Mutational analysis of an antibody Fv against a HicA family toxin

An arginine on a β-strand, with a long side chain able both to pack and to donate hydrogen bonds, was the most distinctive residue of the site examined here. The target was a HicA family toxin from a type II toxin-antitoxin system of Actinomycetes, and the binder was an antibody Fv.

Target sequence: MPVLVMAPLTSATMGEQWPSLRGRRMRAILERLCGDPVRREGSHCTFRSPKTGELFTFAYHDNREIRGHMVRRILVVDVGLKTEEARREAR

Starting design: VH: QVQLVESGAEVKKPGSSVKVSCKASGGSSSSPQVSWVRQAPGRGLEWMGRFHTILDIANYAQNFPGRVTITADKSTSTVYMELRSLTSDDTAVYYCARLYGHRGANVWGQGTMVTVSS VL: AIRMTQSPSTLSASVGDRVTITCRASQTIDKLLAWYQQKPGKAPKLLIYDASKLHSGVPSRFSGSGSGTEFTLTISSLQPDDFATYYCQQAQVSNPYTFGQGTRLEIK

The two are predicted to dock like this:
């Protein structure tokens, strides 16, 4: 029903699971899309957004997983992918 | 080893447009970003814009947003720069380069001379 | 846009000299500064990135230093192959990336 048009799309579309990713895989995606990190300090890497040109920091921990909503935020907001593109990158 | 090969020199009339190509070859992994940089004779280097081939995003220097269009054809690994409404001030060598991040541009095309004269 | 100003605009020197070229940024760019060498009719060639890191294959007589707003490129013992124009380029702000106006290094 279109009653929820003001809200996100259908529950299936907006409620689709975003996969969690291991930190090492997320870093590999960021290096491919944004280039080498501008700075590495301990577990933190700073990248340049290809869309906005602004710097953002990503905390990297070996095998620790990054929760799906953070994967989405990093790829869509910080990197600048469209939601569909970000979902494809995260698979 | 990635190489960037540009299209040949062009002579254009004022008011026309030019489209320069930049083909990447020689590598299995290439940077997704290609920039265009021009250099008028005897002058310095001026960044014009870039294209990100994965995100399909172009960014343009503020001085060029109405006159420059940068596009790509992924099937041929080629990026194009079109400059419209040419004047004699646009006479320059036009370079493509893989210029992104903090590492500078370590790969450049050979340059394309565009001469705009009546 | 970040303005990059090089000095001197032209530098005359002899083989064996130590030469220094400076580059100033209109605002801090941390260490996000590259140096290029360009010879007539050729594309620029990357020498240094991150202010002081030598690009692969660049002779060790080239060095860079600085951070914030002031940077230098030094050639410790000038060789005949080093007569060229040199450009700095800031990478702190990527739209637009900006270059210095160039320093032409010529034989005395």
């Amino acid at each position: 029903m279109p009653v929820l048009v003001m809200a996100p799309l259908t529950s299936a579309t907006m409620g689709e699971q975003w996969p969690s990713l291991r930190g090492r895989r997320m870093r590999a995606i960021l290096e491919r899309l944004c280039g080498d990190p501008v700075r590495r300090e301990g577990s933190h890497c700073t990248f340049r957004s290809p869309k906005t040109g602004e710097l953002f920091t990503f905390a990297y921990h070996d095998n620790r997983e990054i929760r799906g909503h953070m994967v989405r935020r990093i790829l869509v907001v910080d990197v600048g992918l469209k939601t569909e593109e970000a979902r494809r990158e995260a698979r | 080893q990635v190489q960037l090969v540009e299209s040949g020199a062009e002579v254009k009339k004022p008011g026309s447009s030019v489209k320069v190509s930049c083909k990447a070859s020689g590598g299995s992994s290439s940077s997704p970003q290609v920039s265009w940089v021009r250099q008028a004779p005897g002058r310095g280097l001026e960044w014009m814009g870039r294209f990100h081939t994965i995100l399909d995003i172009a960014n343009y220097a503020q001085n060029f947003p109405g006159r420059v269009t940068i596009t790509a054809d992924k099937s041929t690994s080629t990026v194009y720069m079109e400059l419209r409404s040419l004047t004699s001030d646009d006479t320059a060598v036009y370079y493509c380069a893989r210029l992104y991040g903090h590492r500078g541009a370590n790969v450049w095309g050979q340059g394309t001379m565009v001469t705009v004269s009546s | 846009a970040i303005r990059m100003t090089q000095s001197p605009s032209t530098l005359s020197a002899s083989v064996g000299d130590r030469v220094t070229i400076t580059c100033r940024a209109s605002q801090t760019i941390d260490k996000l500064l590259a140096w290029y060498q360009q010879k007539p009719g050729k594309a620029p060639k990357l020498l240094i990135y991150d202010a002081s890191k030598l690009h692969s294959g660049v002779p060790s007589r080239f060095s860079g230093s600085g951070s914030g707003t002031e940077f230098t490129l030094t050639i410790s013992s000038l060789q005949p192959d080093d007569f060229a124009t040199y450009y700095c380029q800031q990478a702190q702000v990527s739209n637009p990336y900006t270059f210095g106006q160039g320093t032409r290094l010529e034989i005395k």

Binder residues carry the prefix H: (heavy chain) or L: (light chain) and are numbered sequentially along each chain, while target residues have no prefix. All structures and mutational effects came from computational predictions of the complex, and none was measured. Each variant was made from the current lead, the best design up to that point, and compared with it. The first lead was the starting design, which could not be placed reliably on the target.

(1) H:L55Q, in CDR-H2, was computed to be unfavorable. It exchanged a hydrophobic side chain for a polar amide of similar size. Neither design had a dependable binding mode, so contacts could not explain the difference, and leucine was kept.

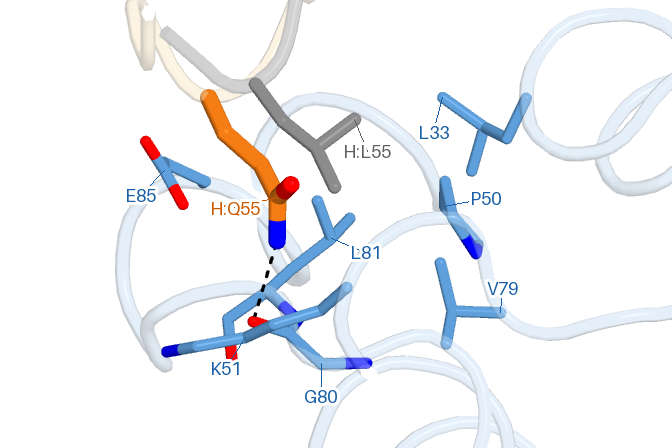
H:L55Q is shown with the old side chain in gray, the new one in orange, and target residues including L33, P50, K51 and L81 in blue. Dashes in these pictures mark polar contacts in a single prediction; the text counts only contacts that most of the models share.

(2) The pairing of H:L55K in CDR-H2 with H:R103S in CDR-H3 was also computed to be unfavorable. One loop gained a positive charge while the other lost one. Placement on the target remained uncertain, and the effects of the two mutations could not be separated. The variant was dropped.

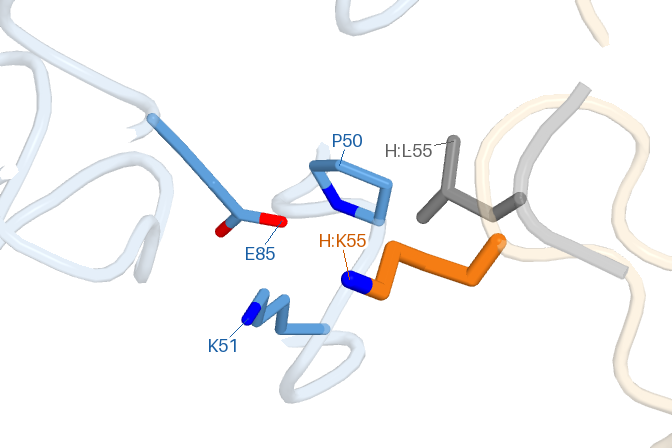
H:L55K is shown with target P50, K51 and E85, the old binder being overlaid on the new pose.

(3) H:I54D, which replaced a branched hydrophobic residue of CDR-H2 with a short acidic one, was computed to be unfavorable. As in variant 1, making this loop more polar did not help, although no reliable contacts were available to show why. The starting design remained the current lead.

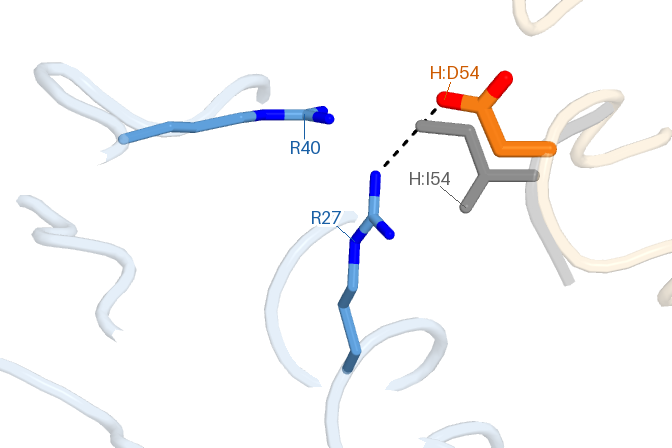
H:I54D is shown with target R27 and R40, the old binder being overlaid on the new pose.

(4) Together, L:A91P and L:S94D in CDR-L3 were computed to be roughly neutral. Proline restricts the backbone and aspartate adds a negative charge, but the Fv still had no well-defined position, so the result said little about what either site preferred in a complex. Neither mutation was retained.

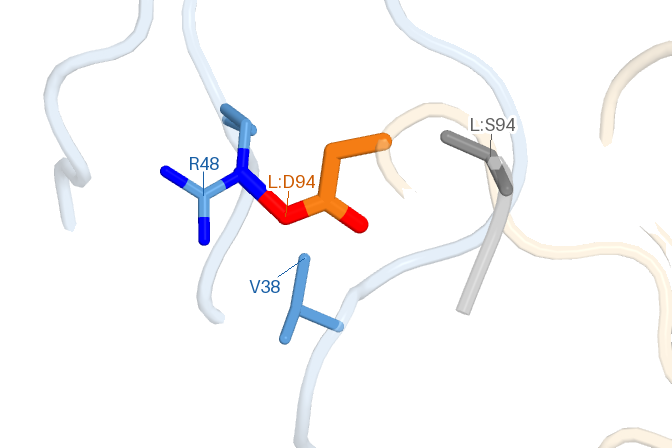
L:S94D is shown with target V38 and R48, the old binder being overlaid on the new pose.

(5) H:Q33Y, in CDR-H1, was computed to be favorable. The Fv now adopted a credible binding mode, in which the tyrosine lay against P50 in a target loop. Aromatic rings pack well on proline, and this one probably offered a broad, firm surface that the flexible glutamine lacked. The variant became the current lead.

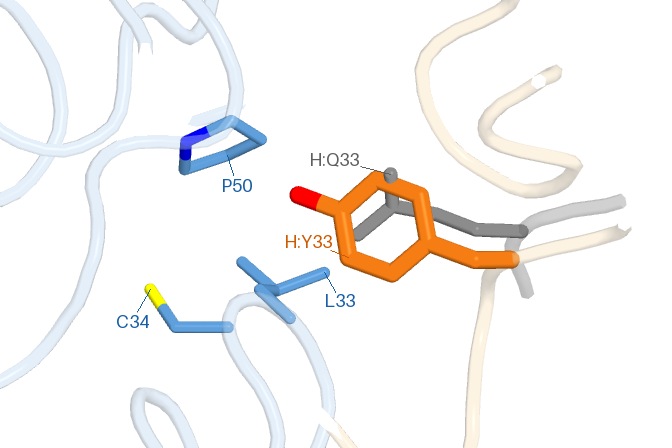
H:Q33Y is shown with target L33, C34 and P50.

(6) The CDR-H2 mutation H:H52R was computed to be strongly unfavorable. Histidine had hydrogen-bonded to the backbone of L33, in a target helix, and rested against P50. With arginine, the complex was no longer predicted with confidence. The longer, charged side chain was probably a poor fit so close to the target backbone, and it was not kept.

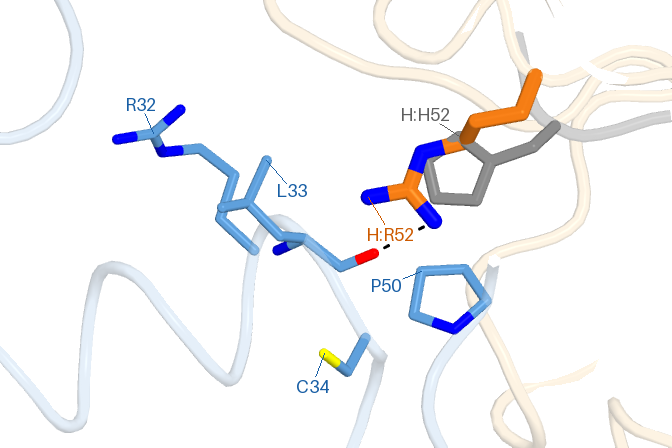
H:H52R is shown with target R32, L33, C34 and P50.

(7) Enlarging the CDR-H1 aromatic ring through H:Y33W was computed to be unfavorable. Tyrosine had packed against P50, whereas tryptophan left the binding mode unresolved. Since glutamine had also fared worse, the position seemed to need the size and shape of tyrosine, or possibly its hydroxyl. Tyrosine was retained.

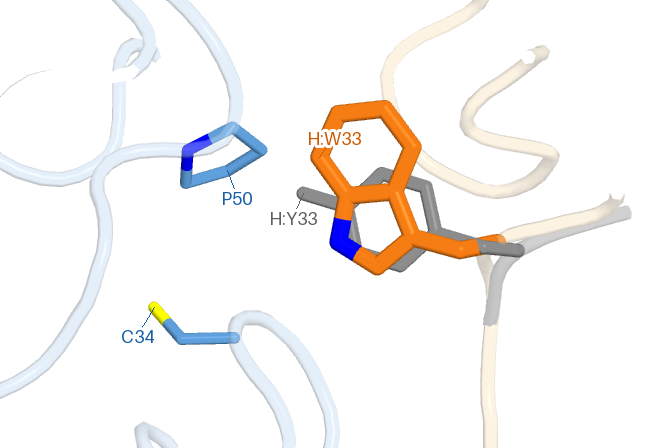
H:Y33W is shown with target C34 and P50, the variant being overlaid on the earlier design's pose.

(8) L:A91D, in CDR-L3, was computed to be unfavorable. The alanine had formed a hydrogen bond to the strand residue R48 through its own backbone, and the aspartate variant could not be placed reliably. An acid might seem a natural partner for arginine, but this was a main-chain contact, and a larger, charged side chain may have disturbed the loop that presented it. The current lead was unchanged.

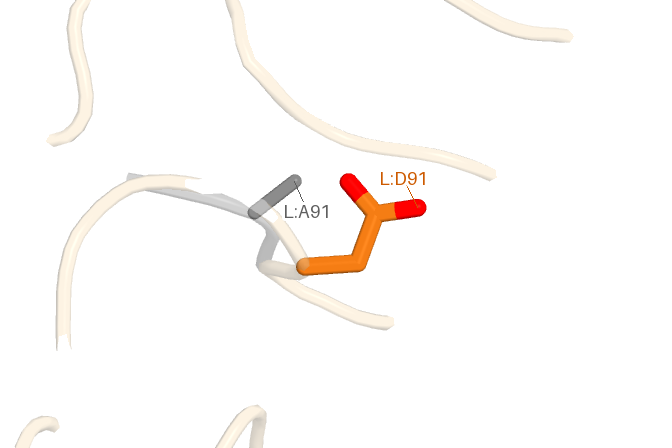
L:A91D is shown overlaid on the earlier design's pose, with no target residue near enough to be drawn.

(9) In CDR-H1, H:P32T was computed to be strongly unfavorable. The proline had only grazed R32 and L33, yet its replacement left the Fv without a settled position. Such light contact did not explain so large an effect. Proline, which was kept, may have held the loop in a shape that positioned the adjacent H:Y33.

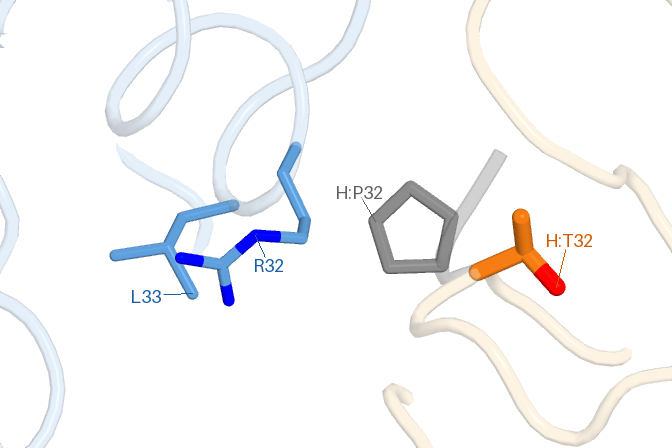
H:P32T is shown with target R32 and L33.

(10) The combination of H:L55F and L:S94Q was computed to be unfavorable. The leucine had packed against P50 and L81, and phenylalanine extended this contact to K51, V79 and G80. In CDR-L3, the serine had rested on R48, whereas glutamine only brushed V38 and R48. The Fv shifted, gaining a hydrogen bond from the H:S30 backbone to R32 but losing the packing of H:I54 on L33 and of L:L32 on V38. The broader local contact apparently did not offset the losses elsewhere, although neither mutation could be blamed alone. Both were discarded.

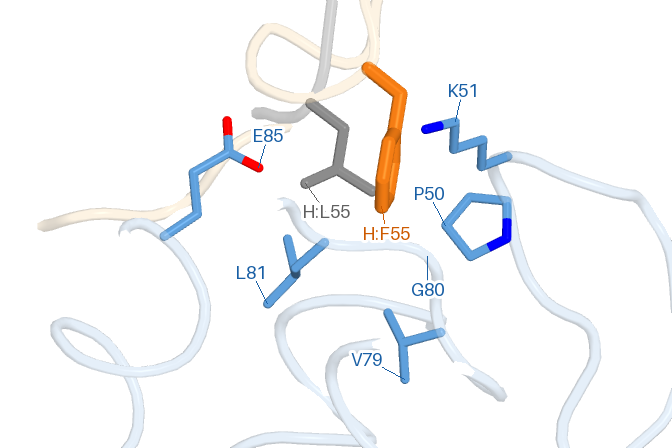
H:L55F is shown with target P50, K51, V79, G80, L81 and E85.

(11) H:H52N, in CDR-H2, was computed to be favorable. Asparagine preserved the hydrogen bond to the L33 backbone and gave up the histidine's contact with P50. Meanwhile H:I57 came to rest on P50, and L:S94 gained a hydrogen bond to the backbone of G53. Unlike the long arginine of variant 6, a compact amide may have satisfied the target backbone while letting other residues settle closer. This variant, which also carried H:Q33Y, became the current lead.

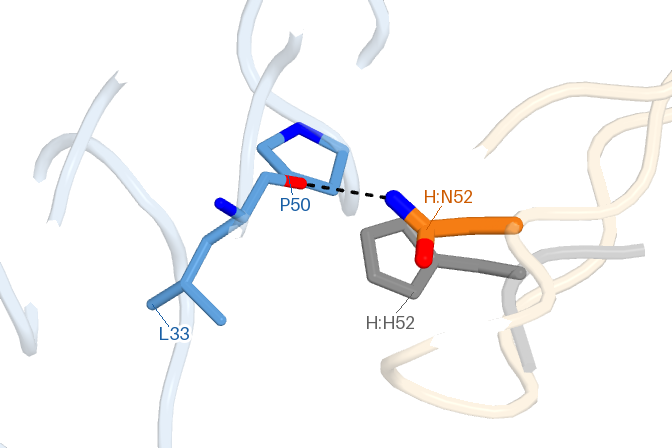
H:H52N is shown with target L33 and P50.

(12) Removing a CDR-L3 side chain with L:S94G was computed to be strongly unfavorable. In the current lead, the serine packed against R48 and hydrogen-bonded both to that residue and to the G53 backbone. The glycine variant had no dependable binding mode, plausibly because it lacked the hydroxyl and had a more flexible loop. Serine stayed.

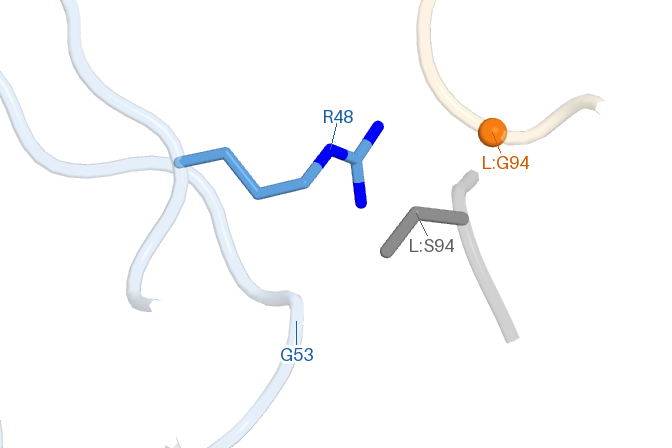
L:S94G is shown with target R48 and G53.

(13) The CDR-H3 pair H:Y100R and H:R103S was computed to be favorable. H:Y100 and H:R103 had each made only marginal contact with D36, in a target loop. Afterwards H:R100 formed a salt bridge with D36, and H:S103 had no persistent contact with the target. The pair in effect moved a positive charge to where it could meet the carboxylate. This was a likely reason for the gain, but neither mutation was tested alone. Both entered the current lead.

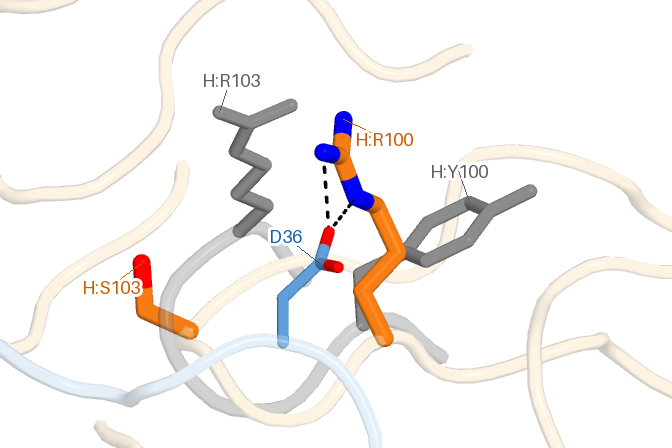
H:Y100R and H:R103S are shown with target D36.

(14) H:N52Y, combined with L:D30E in CDR-L1, was computed to be strongly unfavorable. Tyrosine kept the asparagine's hydrogen bond to the L33 backbone, also bonded to the C34 backbone, and packed against L33 and P50. Glutamate preserved the aspartate's salt bridge with R39. However, H:Y33 lost the packing it had by then made on C34, and the L:Q92 backbone lost its hydrogen bond to R48. The bulky ring may have displaced these contacts, although the longer acid could also have contributed. Neither mutation was carried forward.

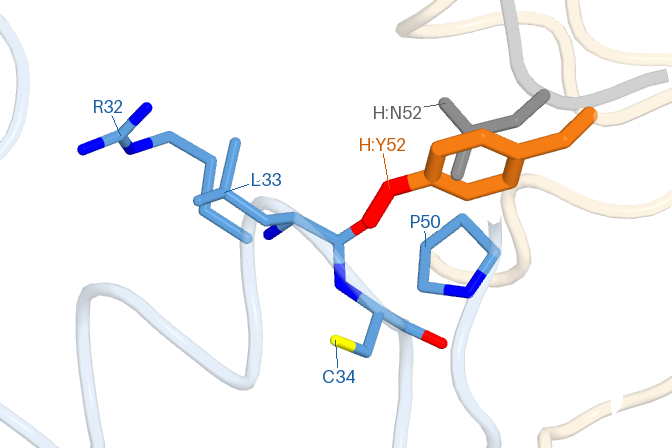
H:N52Y is shown with target R32, L33, C34 and P50.

(15) L:A91V, in CDR-L3, was computed to be strongly unfavorable. The alanine backbone had hydrogen-bonded to R48, but with valine the placement of the Fv became uncertain. Taken with the aspartate result, this suggested little room for a larger side chain in the bound loop. The neutral proline-containing variant had been tested before a binding mode emerged, so it offered no evidence on this point. Alanine was kept.

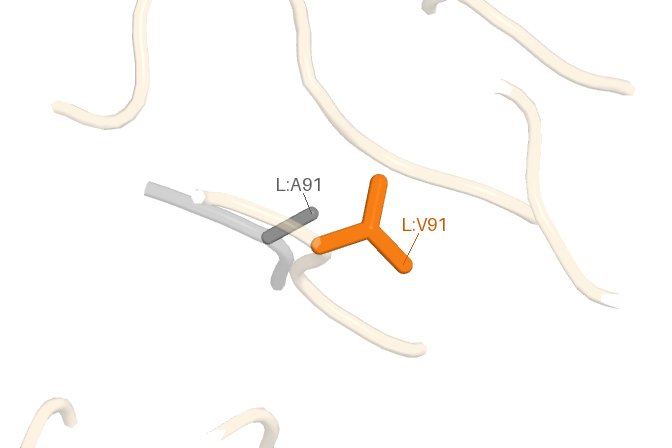
L:A91V is shown overlaid on the earlier design's pose, with no target residue near enough to be drawn.

The best design overall was variant 13, which carried H:Q33Y, H:H52N, H:Y100R and H:R103S with an unchanged light chain. It was computed to be far more favorable than the starting design, and its interface was predicted with moderate confidence.

Final design: VH: QVQLVESGAEVKKPGSSVKVSCKASGGSSSSPYVSWVRQAPGRGLEWMGRFNTILDIANYAQNFPGRVTITADKSTSTVYMELRSLTSDDTAVYYCARLRGHSGANVWGQGTMVTVSS VL: AIRMTQSPSTLSASVGDRVTITCRASQTIDKLLAWYQQKPGKAPKLLIYDASKLHSGVPSRFSGSGSGTEFTLTISSLQPDDFATYYCQQAQVSNPYTFGQGTRLEIK

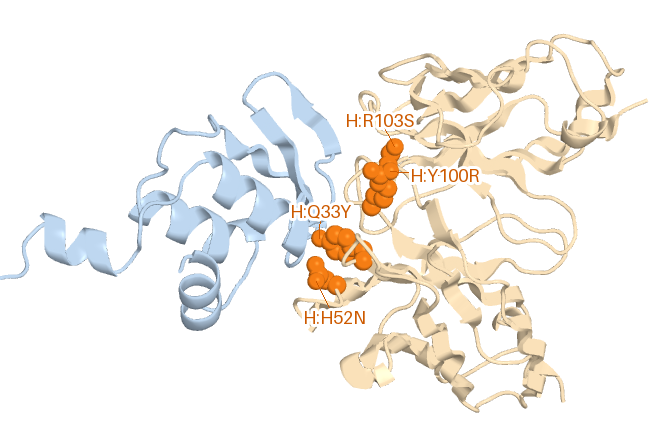
The final complex is shown with the target in pale blue, the binder in pale orange, and side chains that differ from the start as orange spheres.

Around the target's helical residues R32 to C34 and the P50 loop, the predictions favored closely fitted heavy-chain side chains. The tyrosine H:Y33 packed against C34 and hydrogen-bonded to the R48 backbone, beside a rigid H:P32 lying on G35. The compact amides H:N52 and H:N59 bonded to the backbones of L33 and K51, respectively. Aliphatic residues completed the patch, with H:I54 on R32, H:L55 on L33, P50 and L81, and H:I57 on P50 and K51.

Around R48, the predictions favored small residues at L:A91 and L:S94. The backbones of L:A91 and L:Q92 hydrogen-bonded to this arginine, while L:S94 and L:Y97 both packed against it and bonded to it, and L:L32 covered nearby V38. Complementary charges met the rest of the site, with H:R100 opposite D36 and L:D30 opposite R39.

The predictions argued against replacing H:P32, enlarging H:Y33 or L:A91, or stripping L:S94 of its side chain. They also disfavored long or bulky residues in place of H:N52 and, on weaker evidence, polar ones at H:I54 and H:L55. Variants that gained contacts through a larger side chain fared worse when established contacts were lost elsewhere.